Mutations in a minibinder against a bacterial deaminase-reductase domain protein

The target was a bacterial bifunctional deaminase-reductase C-terminal domain-containing protein from Bacillota, possibly just one domain of it: MKKVILYIGMSLDGYIADKDMKVDWMNGDDLNNQESSYDKFVKSIDTIIMGYTTYHQVINVLAKDNWPYKGIMTYVITHRLLSNQEEIIFTNEKLFDLIQRLKKTKGKNIWICGGASIVNQLIRLNLIDEYRITIIPIILGAGIKLFEENNNEIKLKLVARDCYNGMMEICYQKR

The starting design was a 66-residue minibinder: MTEEERKKRREELEDEAADSLAAIVFMILMRFFAAKGDPEQRERADAGIKDFTKEHKRLLEEIAKL

In silico complex, binder last:
Amino acid sequence: MKKVILYIGMSLDGYIADKDMKVDWMNGDDLNNQESSYDKFVKSIDTIIMGYTTYHQVINVLAKDNWPYKGIMTYVITHRLLSNQEEIIFTNEKLFDLIQRLKKTKGKNIWICGGASIVNQLIRLNLIDEYRITIIPIILGAGIKLFEENNNEIKLKLVARDCYNGMMEICYQKR
Amino acid sequence: MTEEERKKRREELEDEAADSLAAIVFMILMRFFAAKGDPEQRERADAGIKDFTKEHKRLLEEIAKL
């Protein structure tokens, strides 16, 4: 069964953005040329789910006509009436229904590209199977939390860890 | 504006704000993990982060007016 994976960074104290909605604190100084886990992680997935604004950033700003996720089916959640492409599906399907349908297929894993709102919906529905989190070595003190209050307790098991450039990557799976 | 119209507008703005924040987080992930050794792509990511941070703040200000 496919795993639903959260791959994201946060401050040591659990924030994905500061109180002023700035994210420049993640704009750390020199990351050295050490290979991150990203390339290995992308090889472990065959499906991406993202919002339209994220899709627009990838195609128009980051990649400039060179779509970086060839061989990976991408579902773009949107109400816009857009023509599907071979590996890019535009859909207004509810996220829960889409994930449930995709998990019934055999293959590699599903990468959820979302912020705190989508993440916490999936946590409350117990739909995240793996938490791969990079901890940025900063205490922000305030901002947008990755994990909101009043989530149900979910027991986790540590399955991998790595450290590079002063950052700690942890990989927890649901027990 | 009716109460019903105001509630619908708030929900629309909240969805846009969540989508904008998700895009910022994705851009940061790309800047730090995927764009290694590509200064032009890092510069594009930085510009995008700045632009969408401004847009996210604008959306939150609009929500506060409701």

The site had a hydrophobic wall, including target Y38, V58, L62 and W111, and a more polar stretch at T53 and Q57. It also took in the target strand carrying Y7 to G9, the loop carrying M21 to M26, and G114 and G115, which led into a helix. The binder's first helix made most of the contacts, with its second helix adding a few. All structures and binding effects described here were computed, not measured.

The first design carried A22→D, in the binder's first helix, where the alanine had rested against target G114. Our model estimated that the mutation boosted binding. The aspartate hydrogen-bonded to the backbone of target A116, S117 and I118. Backbone NH groups at the start of a helix lack their usual partners, so a short, negatively charged side chain probably suited the spot by capping them. This design became the current lead.

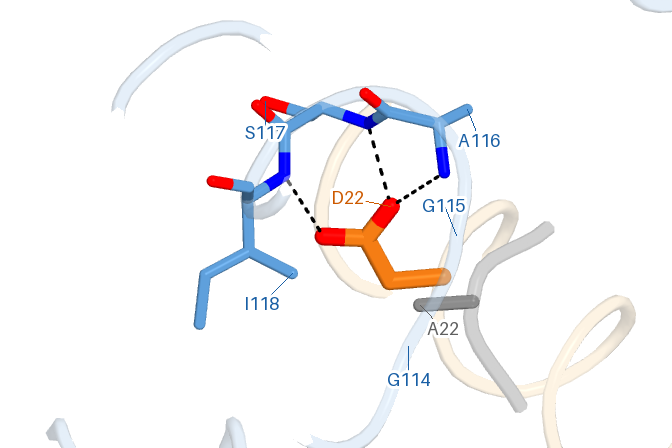
Binder A22→D beside target G114 to I118, with the old side chain in gray, the new one in orange and target residues in blue. Here and below, any dashes link polar atoms that lie close in one sampled model; a bond that most other predictions lack is treated as absent in the text.

In the second helix, R44→M replaced an arginine that touched target V61 and hydrogen-bonded to its backbone. The variant's affinity was estimated to be lower than that of the current lead. Methionine lay against target V61 and K64 but could not donate a hydrogen bond, and the packing apparently did not cover that loss. The arginine stayed.

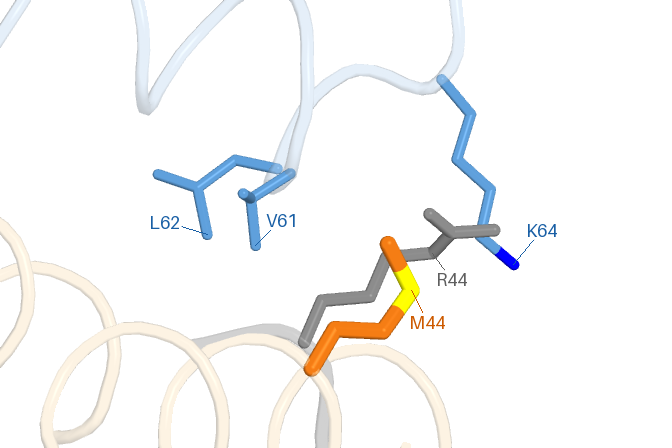
Binder R44→M with target V61, L62 and K64.

F33→Y added a hydroxyl to a binder ring that sat among target Y7, I8, G9, S36, Y38 and T134. Binding was predicted to persist essentially unchanged. Tyrosine made a hydrogen bond to target T134 but gave up I8 and G9, which may have been an even trade. The mutation was not kept.

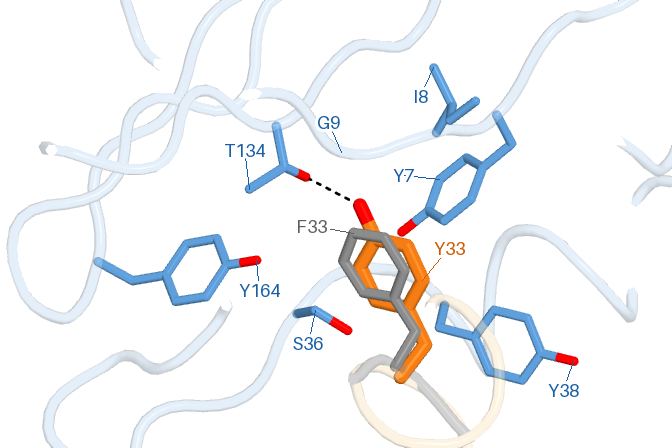
Binder F33→Y among target Y7, I8, G9, S36, Y38 and T134.

F52→E put an acid on the second helix, where phenylalanine had leaned on target T53 and Q57. Against the target, this variant performed far better in the model than the current lead. Glutamate kept the contact with target T53 and hydrogen-bonded to Q57, while binder D19 and D22 picked up target G51 and G114, respectively. A polar side chain likely matched this polar surface better than a ring did, though the contacts only partly explain so large a gain. The current lead now carried A22→D and F52→E.

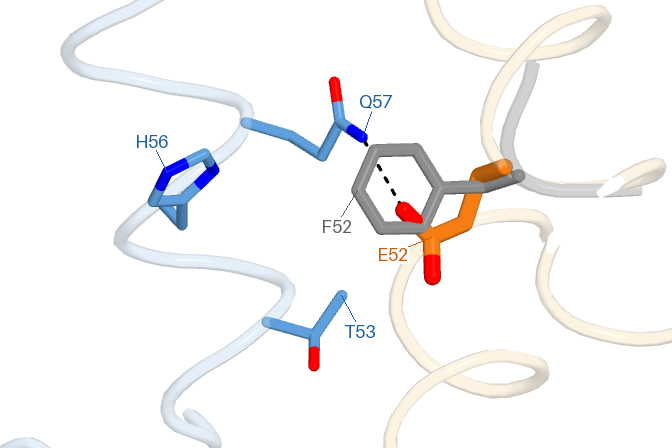
Binder F52→E with target T53, H56 and Q57.

A34→G removed a binder methyl group that had touched target Y38. Our model estimated that this left binding about where it was. Glycine only grazed the tyrosine, suggesting that the small contact had been worth little, and the alanine was retained.

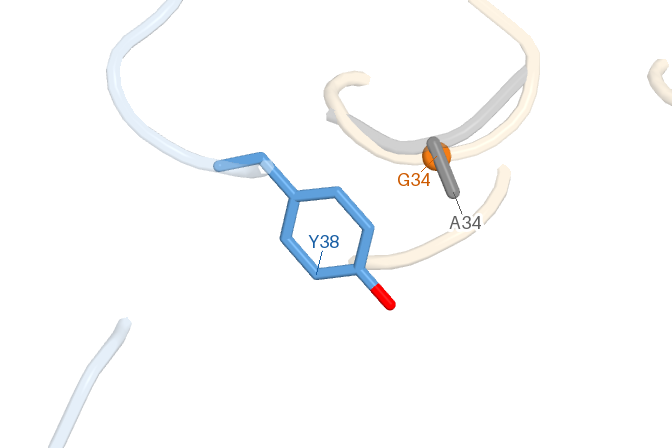
Binder A34→G next to target Y38.

I24→Y enlarged a first-helix residue lying against target M21. The estimated affinity was close to that of the current lead. Tyrosine hydrogen-bonded to the backbone of target M21 and reached V23, but binder D22 lost its hydrogen bond to target S117 and its packing with G115. The gains and losses may have cancelled, and the current lead stood.

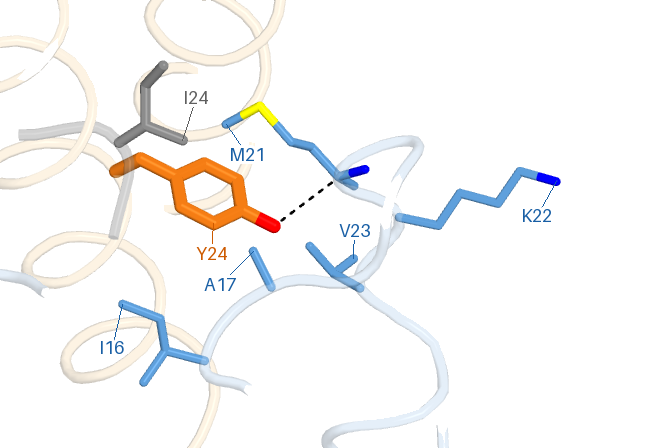
Binder I24→Y with target I16, A17, M21, K22 and V23.

F33→W returned to the binder phenylalanine, which in the current lead contacted target Y7, S36, Y38 and T134. Predicted binding held roughly steady. Tryptophan kept target Y7 and Y38 and exchanged S36 and T134 for I8 and G9. There seemed to be room for a larger ring but no reward for it, so it was set aside.

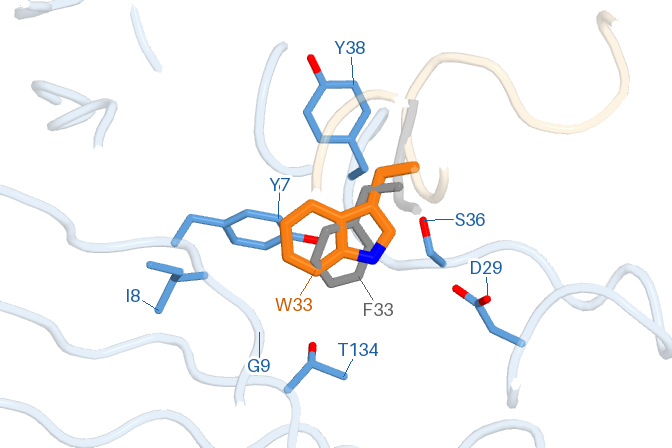
Binder F33→W among target Y7, I8, G9, S36, Y38 and T134.

L29→R changed a first-helix leucine that rested on target I8. In the model, the variant performed worse than the current lead and was dropped. Arginine still touched target I8 and added hydrogen bonds to the backbone of Y7 and G114. Elsewhere, binder D22 stopped packing against target I118, and the salt bridge from binder K36 to target D39 disappeared. Fitting a long, charged side chain into the middle of the interface probably cost more than the hydrogen bonds returned.

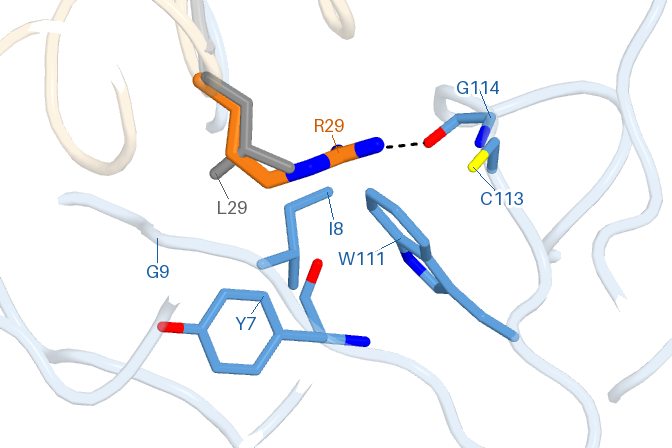
Binder L29→R with target Y7, I8, G9, W111, C113 and G114.

I28→M swapped a branched binder side chain, in contact with target M26, for a more flexible one. Our model estimated no real change in binding, and the isoleucine stayed. Methionine shifted to target A17 and M21, apparently trading one hydrophobic contact for another. The salt bridge from binder K36 was lost here too, which suggests that it mattered little.

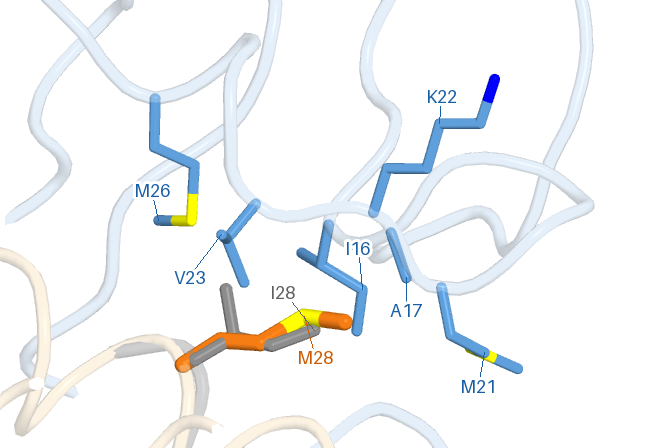
Binder I28→M with target A17, M21, V23 and M26.

M30→K replaced a binder methionine nestled among target Y38, L62 and W111. The variant's affinity was estimated to be lower than the current lead's. Lysine kept target L62 and hydrogen-bonded to Y69, but it left both Y38 and W111, and binder M27 lost its own contact with target L62. A charged tip was presumably a poor substitute for methionine against this hydrophobic wall. The mutation went no further.

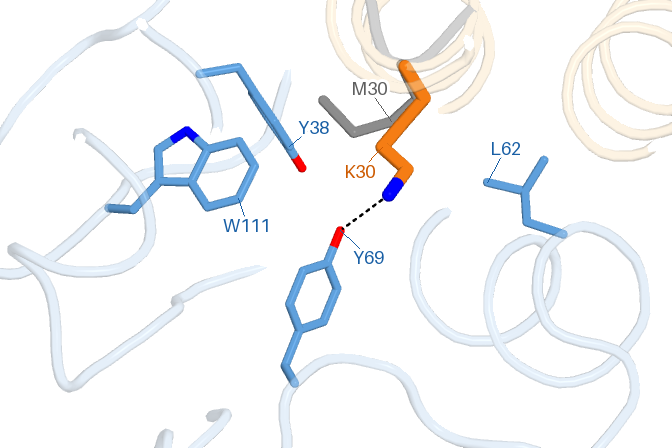
Binder M30→K with target Y38, L62, Y69 and W111.

F32→T removed a binder ring that spanned target M26, I136 and M167. Binding was expected to remain much the same. Threonine touched only target M26, while neighboring binder F33 gained a backbone hydrogen bond to target S36. Either the ring's extra contacts contributed little or small adjustments made up for them. The current lead kept its phenylalanine.

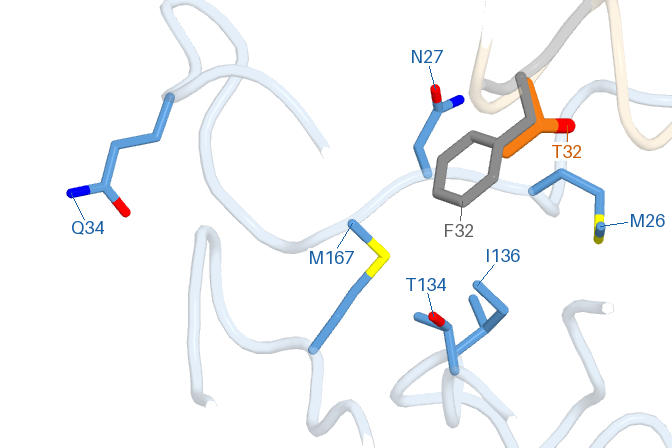
Binder F32→T with target M26, N27, T134, I136 and M167.

F33→L took away the binder ring that met target Y7, S36, Y38 and T134. The variant's computed performance was on par with the current lead, and it was not carried forward. Of those partners, leucine retained only Y38. Since tyrosine, tryptophan and leucine all did about as well as phenylalanine, the exact shape of this bulky side chain appeared unimportant.

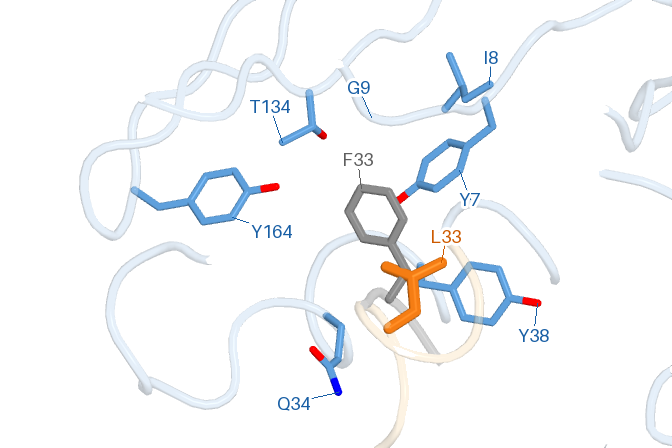
Binder F33→L among target Y7, I8, G9, Y38 and T134.

I49→F enlarged a second-helix residue that had only brushed target M21 and V23. Our model estimated that the mutation diminished binding. The ring now pressed against both residues, but contacts along the first helix were rearranged: binder L29 moved from target I8 to Y7 and W111, binder M30 lost target W111, and binder F33 lost target Y38. The added bulk may have disturbed how that helix was seated. Isoleucine was retained.

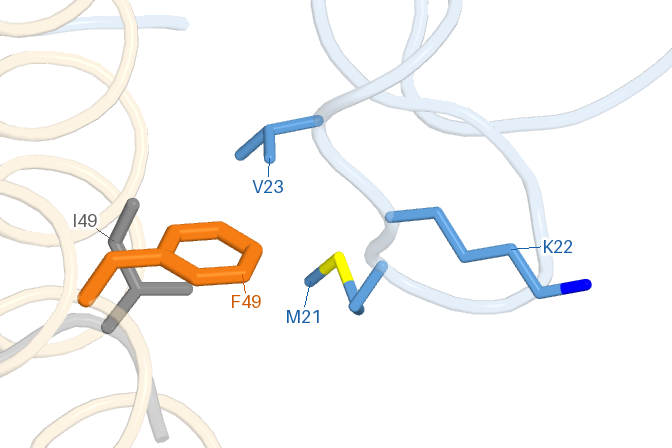
Binder I49→F beside target M21, K22 and V23.

V25→K introduced a charge where the binder's valine had fitted against target I16 and G115. The estimated affinity was far lower than that of the current lead, which kept its valine. Lysine preserved both contacts and reached target I144, but binder D22, a turn away, lost its packing and hydrogen bond with target S117. That hydrogen bond had also gone in I24→Y without a net penalty, so the likelier cause was a long, charged side chain confined in a small nonpolar space.

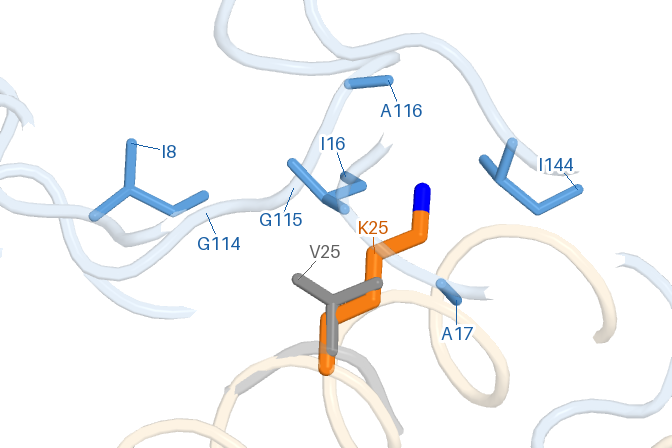
Binder V25→K with target I8, I16, G114, G115 and I144.

L29→N placed a small amide where the binder's leucine touched target I8. For this variant, binding was predicted to improve. Asparagine held on to target I8 and added a hydrogen bond to the backbone of G9. Arginine had also found backbone partners from this position, so the difference probably lay in asparagine doing so without extra length or charge. L29→N joined A22→D and F52→E in the current lead.

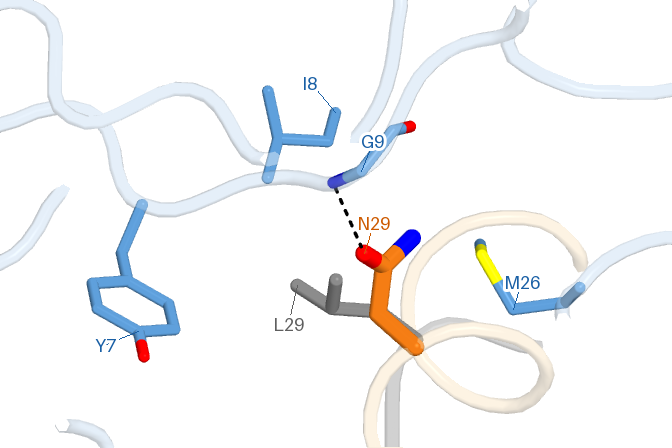
Binder L29→N with target Y7, I8, G9 and M26.

D46→W put a large ring on the second helix, where aspartate had scarcely reached target V23. In the model, the variant performed about as well as the current lead. Tryptophan settled against target V23, but this contact was perhaps too peripheral to matter, and the mutation was not adopted.

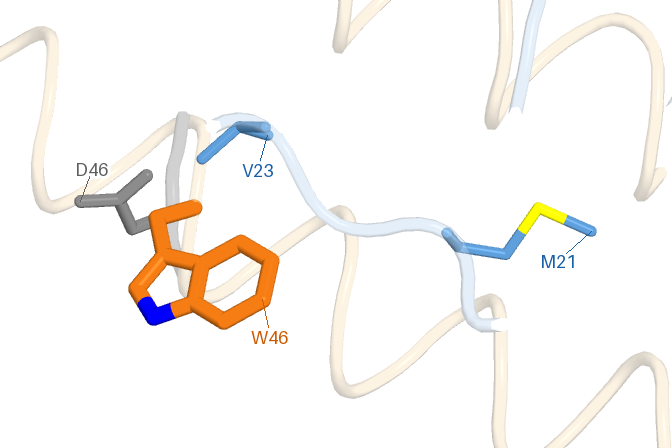
Binder D46→W beside target M21 and V23.

The best design overall combined A22→D, L29→N and F52→E. It was predicted to bind far better than the starting design, and its interface was modelled with confidence.

Its sequence was: MTEEERKKRREELEDEAADSLDAIVFMINMRFFAAKGDPEQRERADAGIKDETKEHKRLLEEIAKL

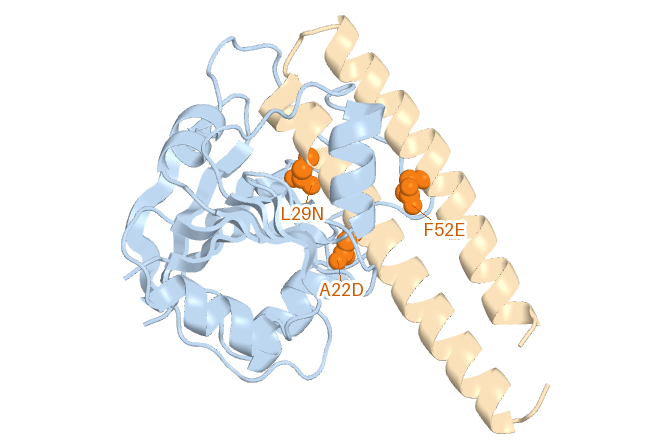
The whole final complex, with the target in pale blue, the binder in pale orange and the side chains that differ from the start as orange spheres.

For this target, the predictions favored a largely hydrophobic binding helix, supported by polar groups at specific points. On the binder, these were an aspartate at 22 to cap the target helix beginning at A116, a small neutral amide at 29 to meet the backbone of target G9, and a glutamate at 52, on the second helix, to pair with target Q57. They also favored keeping a compact nonpolar residue at binder position 25, methionine at 30 against target Y38 and W111, and arginine at 44 within reach of the target backbone at V61 and L62. Binder D19 and F26 contacted target T53 and the hydrophobic wall, respectively, in both the starting and final designs, but neither was mutated, so their importance went untested.

Binder positions 24, 28, 32, 33, 34 and 46 tolerated the substitutions tried without predicted benefit. The predictions argued against a bulky ring at 49, and against long, positively charged side chains at 29, 30 and especially 25. An added contact or hydrogen bond was not enough on its own, and seemed to help only when the side chain's size and charge also suited its surroundings.